A lone arginine stood among four lysines at the binding site on the alphaproteobacterial copper chaperone PCu(A)C, a surface built mostly from β-strands.

The target sequence was: MMRWMMTLLAGLLTAVAADAHEAAGQHGGRTTDVGAYHVELVAKGETVDLFVTNAKQEPVSAGGFKGAAILVLGGKATRIPLAPAEGNRLSGTAPMALGERPKGAVQLTGPDGATANGKLH

The starting binder, a nanobody, was: QLQLVESGGGLVQPGGSLRLSCEASGFTSSLNNDYWYRQAPGKQRELVAFILKGGVHMYADSVKGRFTISRDNAKNTVYLQMNSLRPEDTAIYYCAKVVERRGKLDEYWGKGTPVTVSS

A model of the two together, with the target as the first chain:
């Protein structure tokens, strides 16, 4: 009875492939390009999350990155620092609860010290 | 030491144009985040436009299509070209600059330049 080994291999391959491709651009946020990276900004409550993927939409470890969201809140450009969190996520806290689509831009500095910006549409 | 000086404000008729300048001195890098704000009498200061390191820029909805932010790195100067001016554009206009120094962010402000749009 080799059913459990076949199920394990199929489940692993399906889970990794499906989760990696779908999760890489699918956190319900807004996406933009920032230099060589594809990013997704998720603003919920006071939390701002930024998920970083490469050009193939594969997650990139957030370690060694620095980020910021520059969001227009109450008629002011508000800079929200984003620090590395788990996996490909950078996270920061806004000074107030956020709407779903605040206008602004994302800034990302890679481990090599290069900084790029992307406009949120 | 580190200074931002606005100029180019004045009195102009509706439909007219002005070009504001913000000259930065004492800064080691001209490629920073630069902002224009304005404050009308009795109102809160509001963002007009910004231009980030690398050239990404954005405008408030009230000025989009009429105002253009630009930067001349050789002159260490940021501009706001204001076209099709309206009475509601009357305000004191301020430039601001955010720089990273020793891993920290510092914010600098000019003293402002007044703009009056009136017949």
């Amino acid at each position: 009875m080799m059913r459990w080994m076949m199920t394990l291999l199929a489940g692993l391959l399906t889970a990794v492939a499906a989760d990696a491709h779908e999760a890489a651009g699918q956190h319900g946020g807004r996406t933009t390009d920032v230099g060589a990276y594809h990013v997704e900004l998720v603003a919920k409550g006071e939390t701002v999350d930024l998920f970083v993927t490469n050009a193939k939409q594969e997650p990139v470890s957030a370690g060694g990155f620095k980020g910021a969201a520059i969001l227009v809140l109450g008629g002011k450009a508000t800079r929200i620092p984003l620090a590395p969190a788990e996996g490909n996520r950078l996270s920061g806290t806004a000074p107030m609860a956020l709407g779903e689509r605040p206008k602004g831009a994302v800034q990302l500095t890679g481990p090599d010290g290069a900084t790029a910006n992307g406009k949120l549409h | 030491q580190l200074q931002l000086v606005e100029s180019g404000g004045g009195l102009v008729q509706p439909g007219g144009s002005l070009r504001l300048s913000c000259e930065a001195s004492g800064f080691t890098s001209s490629l920073n985040n630069d902002y224009w704000y304005r404050q009308a009498p009795g109102k809160q200061r509001e963002l007009v436009a910004f231009i980030l390191k690398g050239g990404v820029h954005m405008y408030a909805d009230s000025v989009k299509g009429r105002f253009t932010i630009s930067r001349d790195n050789a002159k260490n100067t940021v501009y706001l070209q204001m076209n099709s001016l309206r009475p509601e554009d009357t305000a004191i206009y301020y430039c601001a600059k955010v720089v990273e120094r020793r891993g920290k962010l510092d914010e600098y402000w000019g003293k402002g330049t007044p703009v009056t749009v009136s017949s």

Residues are numbered sequentially along each chain, without an antibody numbering scheme. All structures and binding outcomes here were computed, and none was checked by experiment. Each candidate was made from the best binder so far, called the reference, and compared with it.

## Candidate 1: Y35→I

With the starting reference as the baseline, Y35→I kept predicted affinity about level. Both side chains at this CDR1 position rested against target A77, suggesting that the contact did not require a ring. Elsewhere, gains included a salt bridge from binder E107 to target K76, while binder L47 lost target A77. The mutation was not kept.

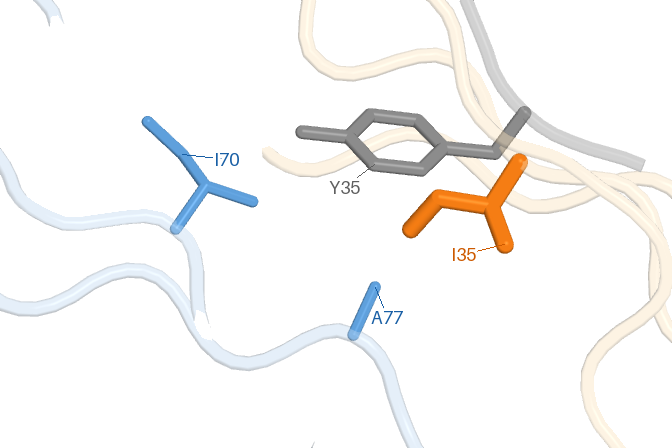
Y35→I is shown near target I70 and A77, with the old side chain gray, the new one orange and target residues blue. These views use one predicted model apiece and draw its polar contacts as dashes; the text goes by what most predictions agree on, which may be fewer bonds.

## Candidate 2: V56→H

Calculations indicated that V56→H strongly disfavored complex formation. This CDR2 valine had nestled against target N117 and K119, and the variant could not be placed reliably on the target. The larger, more polar ring may have fitted poorly there.

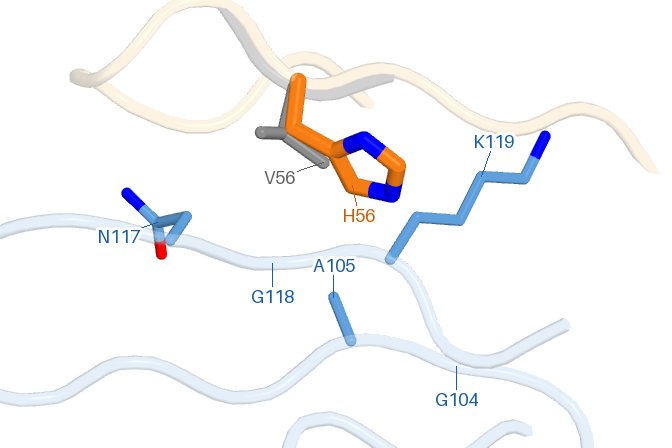
V56→H is overlaid on the reference pose beside target N117, G118 and K119.

## Candidate 3: F50→Y/M58→Q

F50→Y/M58→Q was predicted to hinder complex formation severely, leaving no dependable pose. In CDR2, F50 had lain against target I70 and A77, and M58 against target K103 and G104. Both mutations added polar groups, which are costly to bury without partners, but their effects could not be separated.

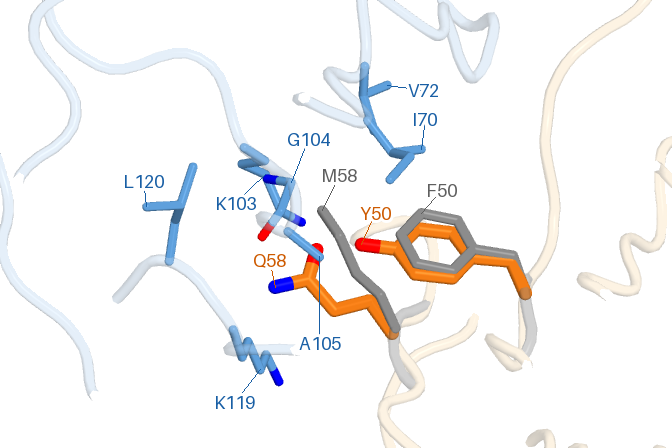
F50→Y/M58→Q is overlaid on the reference pose near target I70, K103 and G104.

## Candidate 4: F50→T

The F50→T variant showed far poorer predicted binding, with no trustworthy model of the complex. Threonine was probably too short and polar to cover target I70 and A77 as the phenyl ring had.

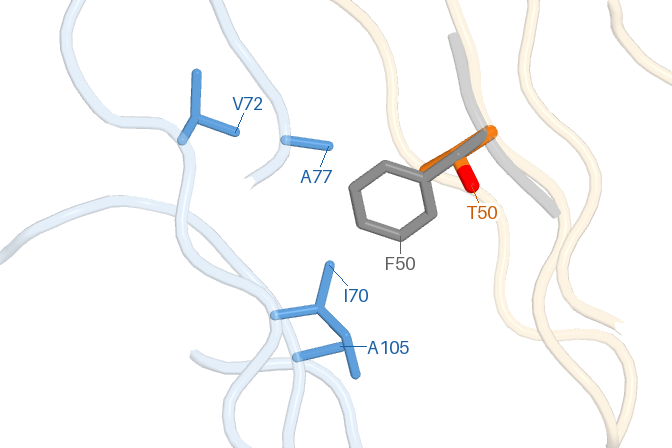
F50→T is laid onto the reference pose beside target I70, V72 and A77.

## Candidate 5: V56→N

Against the reference, V56→N sharply lowered predicted affinity, and the binder's placement became uncertain. Asparagine is close to valine in size, so bulk alone seemed an unlikely explanation. The contact with target N117 and K119 may have depended on valine's branched, nonpolar shape.

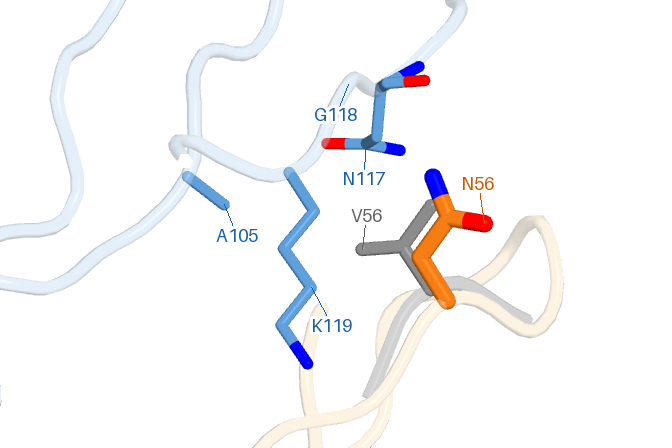
V56→N is laid onto the reference pose near target N117 and K119.

## Candidate 6: L52→V

Calculations indicated that L52→V greatly disfavored association, yielding no reliable complex. Leucine at this CDR2 position had leaned on target N117. Valine remained hydrophobic but was one carbon shorter, so lost reach was a plausible cause.

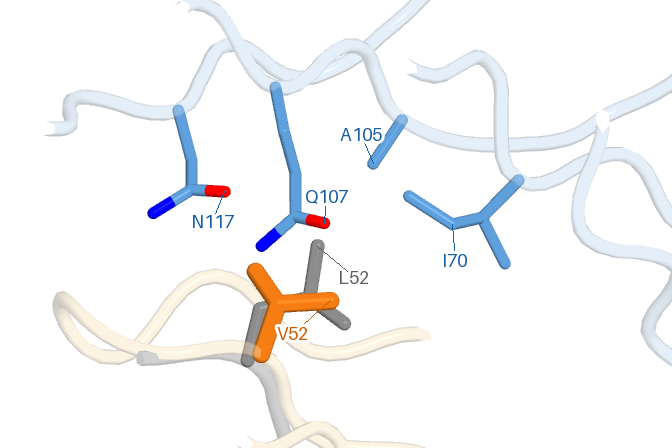
L52→V is shown with target I70, Q107 and N117.

## Candidate 7: Y35→L/M58→Q

Y35→L/M58→Q likely disfavored complex formation heavily, as modelling found no convincing pose. The original residues had touched target A77 and target K103 and G104, respectively. Isoleucine had been tolerated at binder position 35, and M58→Q had now appeared in two poor pairs, so suspicion fell on glutamine, although it was never tested alone.

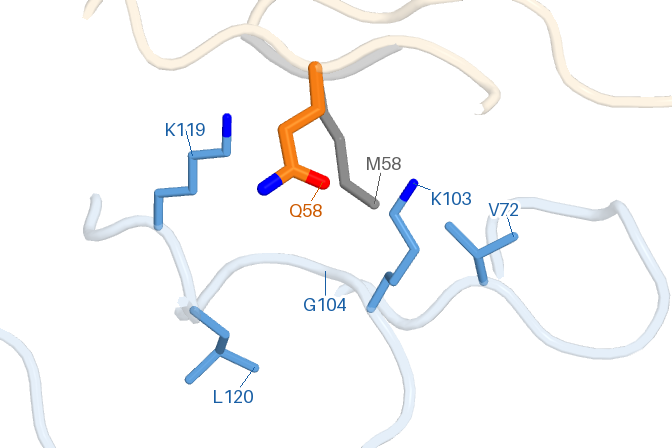
M58→Q is overlaid on the reference pose near target K103, G104 and K119.

## Candidate 8: M58→E

The M58→E variant showed far better predicted binding. Methionine had contacted target K103 and G104. Glutamate kept the K103 contact and added a salt bridge to target K119, while binder F50 picked up target G104.

Glutamate probably suited this spot because its methylene groups could lie along one lysine while its carboxylate paired with the other. Glutamine has a similar shape but lacks that charge. This candidate became the reference.

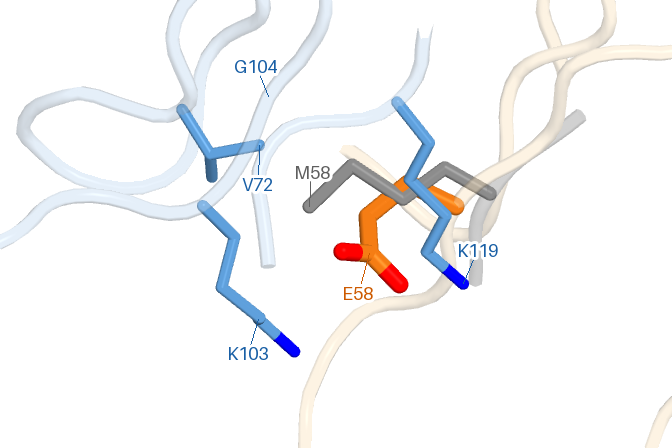
M58→E is shown with target K103, G104 and K119.

## Candidate 9: Y59→E

With the new reference as the baseline, Y59→E greatly lowered predicted affinity. This CDR2 tyrosine had made a backbone hydrogen bond to target K103, which the new glutamate only grazed. Binder F50 and V56 lost target A105 and G118, respectively.

Binder H57 gained a backbone hydrogen bond to target K119, and binder E58 a salt bridge to target K103, apparently without compensating. Tyrosine may have helped hold this stretch in position, and it stayed.

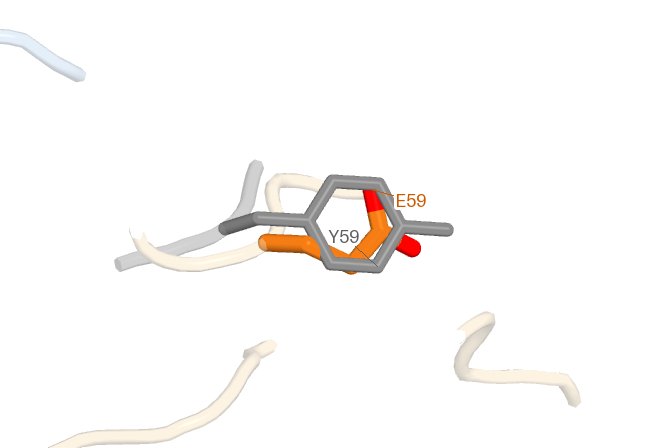
Y59→E is shown with no target residue near enough to be drawn.

## Candidate 10: L52→Y/K53→V

Calculations indicated that L52→Y/K53→V strongly disfavored the complex, whose arrangement became uncertain. In the reference, binder L52 touched target I70 as well as N117, and binder K53 made a backbone hydrogen bond to that asparagine. Tyrosine might have crowded the site, or valine might have distorted CDR2.

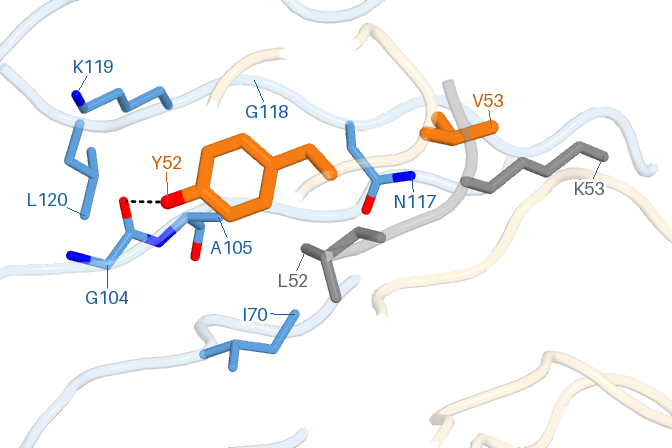
L52→Y/K53→V is shown with target I70, N117 and K119.

## Candidate 11: V56→Q

V56→Q was expected to impair complex formation badly, and no credible pose emerged. Valine by now sat against target N117, G118 and K119. A long, polar side chain probably could not reproduce that close fit along the strand.

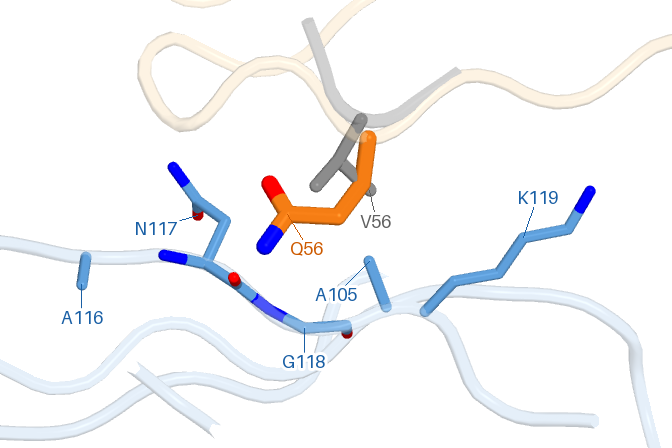
V56→Q is overlaid on the reference pose beside target N117, G118 and K119.

## Candidate 12: V56→G

The V56→G variant showed much poorer predicted binding and no well-defined placement. Removing the side chain presumably sacrificed the packing against target N117 through K119 and loosened the binder's backbone. Making room was no more useful than adding bulk.

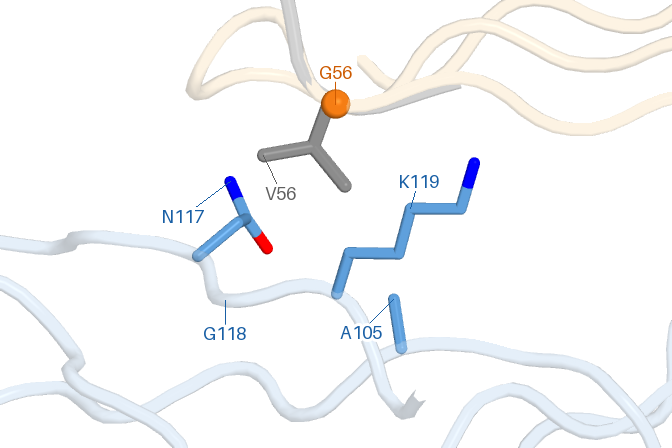
V56→G is laid onto the reference pose beside target N117, G118 and K119.

## Candidate 13: L52→N

Relative to the reference, L52→N steeply lowered computed affinity, leaving the pose unresolved. Asparagine branches at the same carbon as leucine, but its amide was probably a poor partner for target I70. Together with the valine result, this suggested a need for both reach and hydrophobicity.

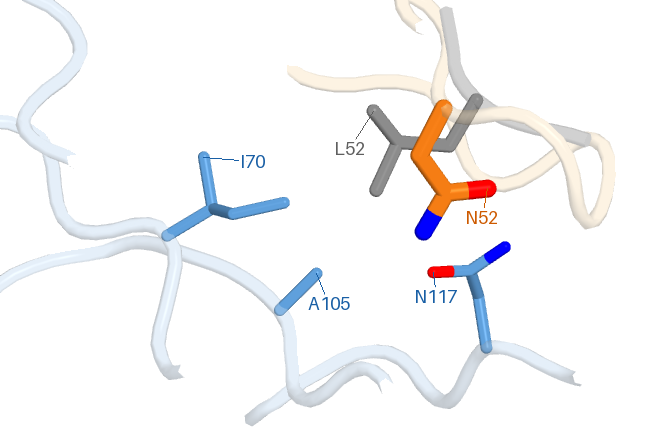
L52→N is overlaid on the reference pose near target I70, A105 and N117.

## Candidate 14: H57→T/E107→T

Calculations indicated that H57→T/E107→T favored complex formation. In CDR2, histidine had only brushed target K119, whereas T57 made a backbone hydrogen bond to it. Binder E58 added a hydrogen bond to the backbone of target G104, and binder F50 regained target A77.

Position 107 in CDR3 had no persistent target contact before or after. The contacts therefore pointed toward T57, perhaps through threonine's preference for extended backbones, but neither mutation was tested alone. Both entered the reference alongside E58.

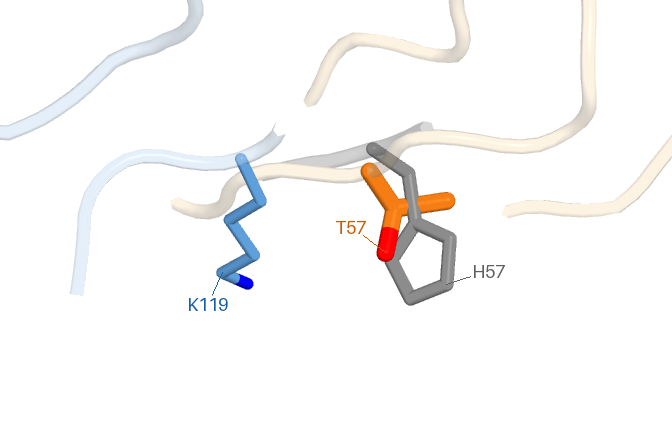
H57→T is shown beside target K119.

## Candidate 15: F50→L/L52→Q

F50→L/L52→Q was predicted to disfavor association strongly, with no secure placement. Both original residues had covered target I70, with the phenylalanine also reaching target A77 and A105, and the leucine target N117. Shrinking one and making the other polar may have broken up a shared hydrophobic patch, though either could have been responsible.

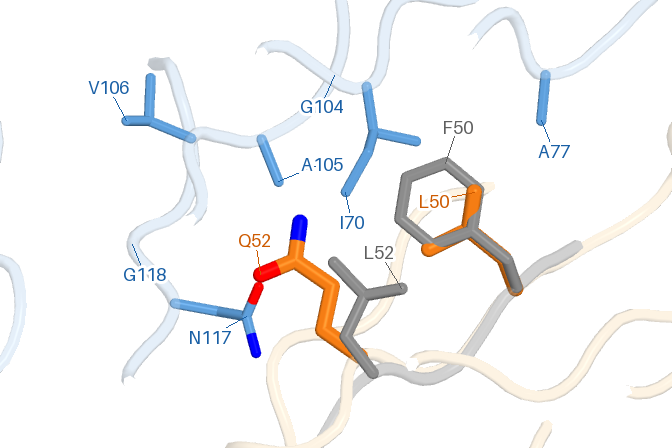
F50→L/L52→Q is laid onto the reference pose near target I70, A77, A105 and N117.

## Candidate 16: E58→A

The E58→A variant showed far weaker modelled binding and no reliable pose. Alanine could supply neither the salt bridge to target K119 nor the hydrogen bond to target G104. Since uncharged methionine had supported a complex, lost packing against target K103 probably mattered too.

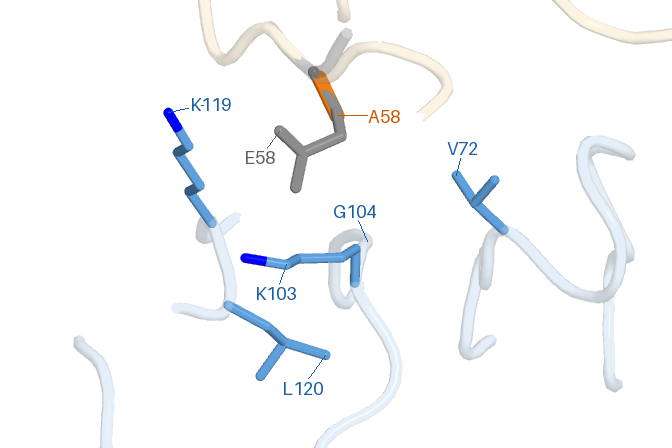
E58→A is shown with target K103, G104 and K119.

## Candidate 17: N33→E

With the reference as the baseline, N33→E raised predicted affinity. This CDR1 asparagine had scarcely reached target Q107. Glutamate hydrogen-bonded to it and formed a salt bridge with target R79, the site's lone arginine. Extra length and negative charge plausibly brought both partners within reach, and the mutation was carried forward.

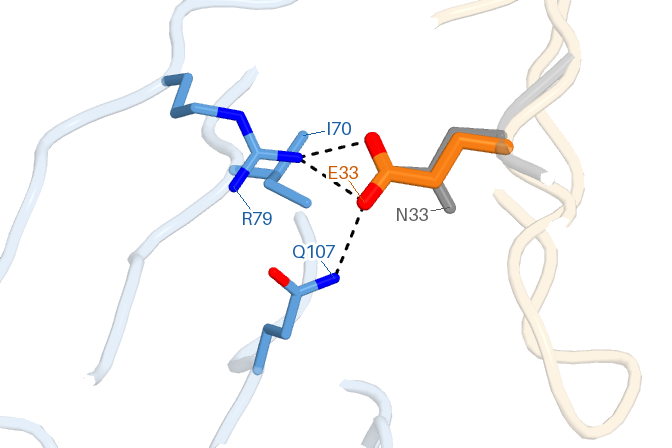
N33→E is shown with target I70, R79 and Q107.

## Candidate 18: F50→H/L52→Q

Calculations indicated that F50→H/L52→Q heavily disfavored the complex, which could not be modelled with confidence. Binder F50 had touched target I70 and A77, and binder L52 target I70 and N117. Histidine preserved a ring, but both replacements were polar and probably ill-suited to the isoleucine. Their separate contributions remained unknown.

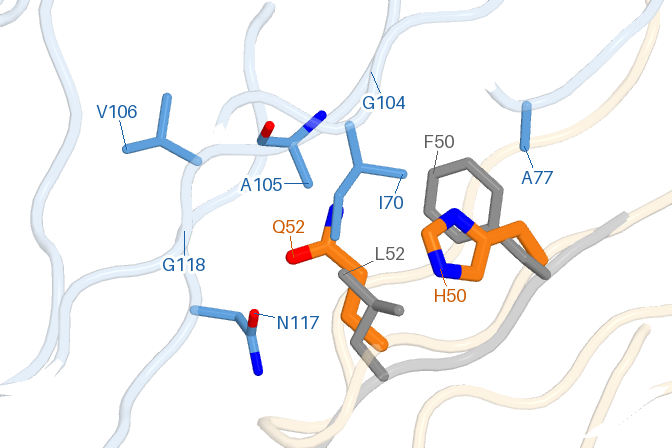
F50→H/L52→Q is overlaid on the reference pose near target I70, A77 and N117.

## Candidate 19: Y35→P

Y35→P likely disfavored complex formation, with a clear but not drastic predicted loss. Proline gave up tyrosine's contact with target A77. Binder R45 lost its backbone hydrogen bond to target K76, and binder L52 lost target I70, although binder E33 gained it. Proline's constrained backbone may have shifted the surrounding structure, and the reference was retained.

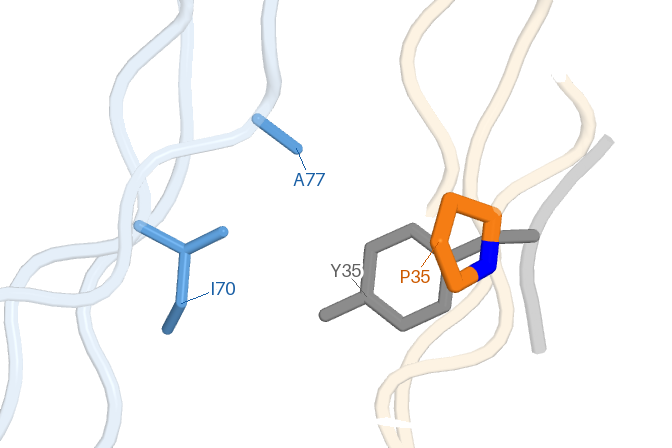
Y35→P is shown near target I70 and A77.

## What the predictions favored

Candidate 17 was the best overall, carrying N33→E/H57→T/M58→E/E107→T. It had a confidently modelled interface and far better predicted binding than the start.

Its sequence was: QLQLVESGGGLVQPGGSLRLSCEASGFTSSLNEDYWYRQAPGKQRELVAFILKGGVTEYADSVKGRFTISRDNAKNTVYLQMNSLRPEDTAIYYCAKVVERRGKLDTYWGKGTPVTVSS

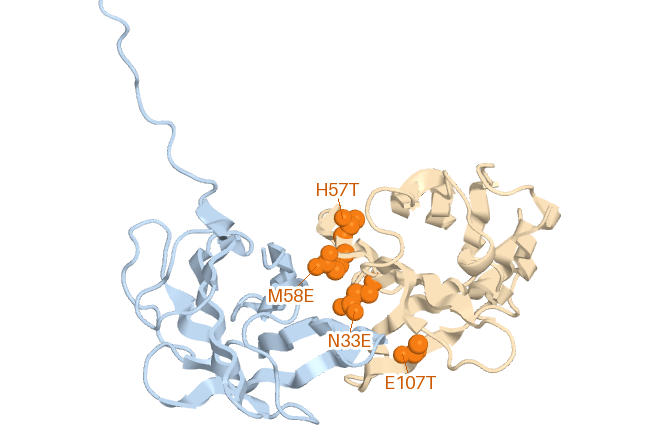
The final complex is shown with the target pale blue, the binder pale orange and the side chains that differ from the start as orange spheres.

The predictions favored a closely fitted hydrophobic center in CDR2: phenylalanine at 50 over target I70 and A77, leucine at 52 against target I70 and N117, and valine at 56 along target N117 through K119. At binder position 35, either tyrosine or isoleucine could cover target A77.

Around that center, they favored acidic side chains within reach of positive charges, notably binder E58 with target K119 and binder E33 with target R79. Backbone hydrogen bonds from binder K53, T57 and Y59 lined the interface. Framework Y37, R45 and L47 engaged the region around target K76, while binder D61 and E100 paired with target K103 and K66, respectively, although none of these five was varied.

The predictions argued against resizing the hydrophobic center or making it polar, truncating binder position 58, and placing proline at 35. Nor did they reward negative charge everywhere on this basic surface: glutamate was favored at binder positions 33 and 58, where it found a partner, and strongly disfavored in place of Y59.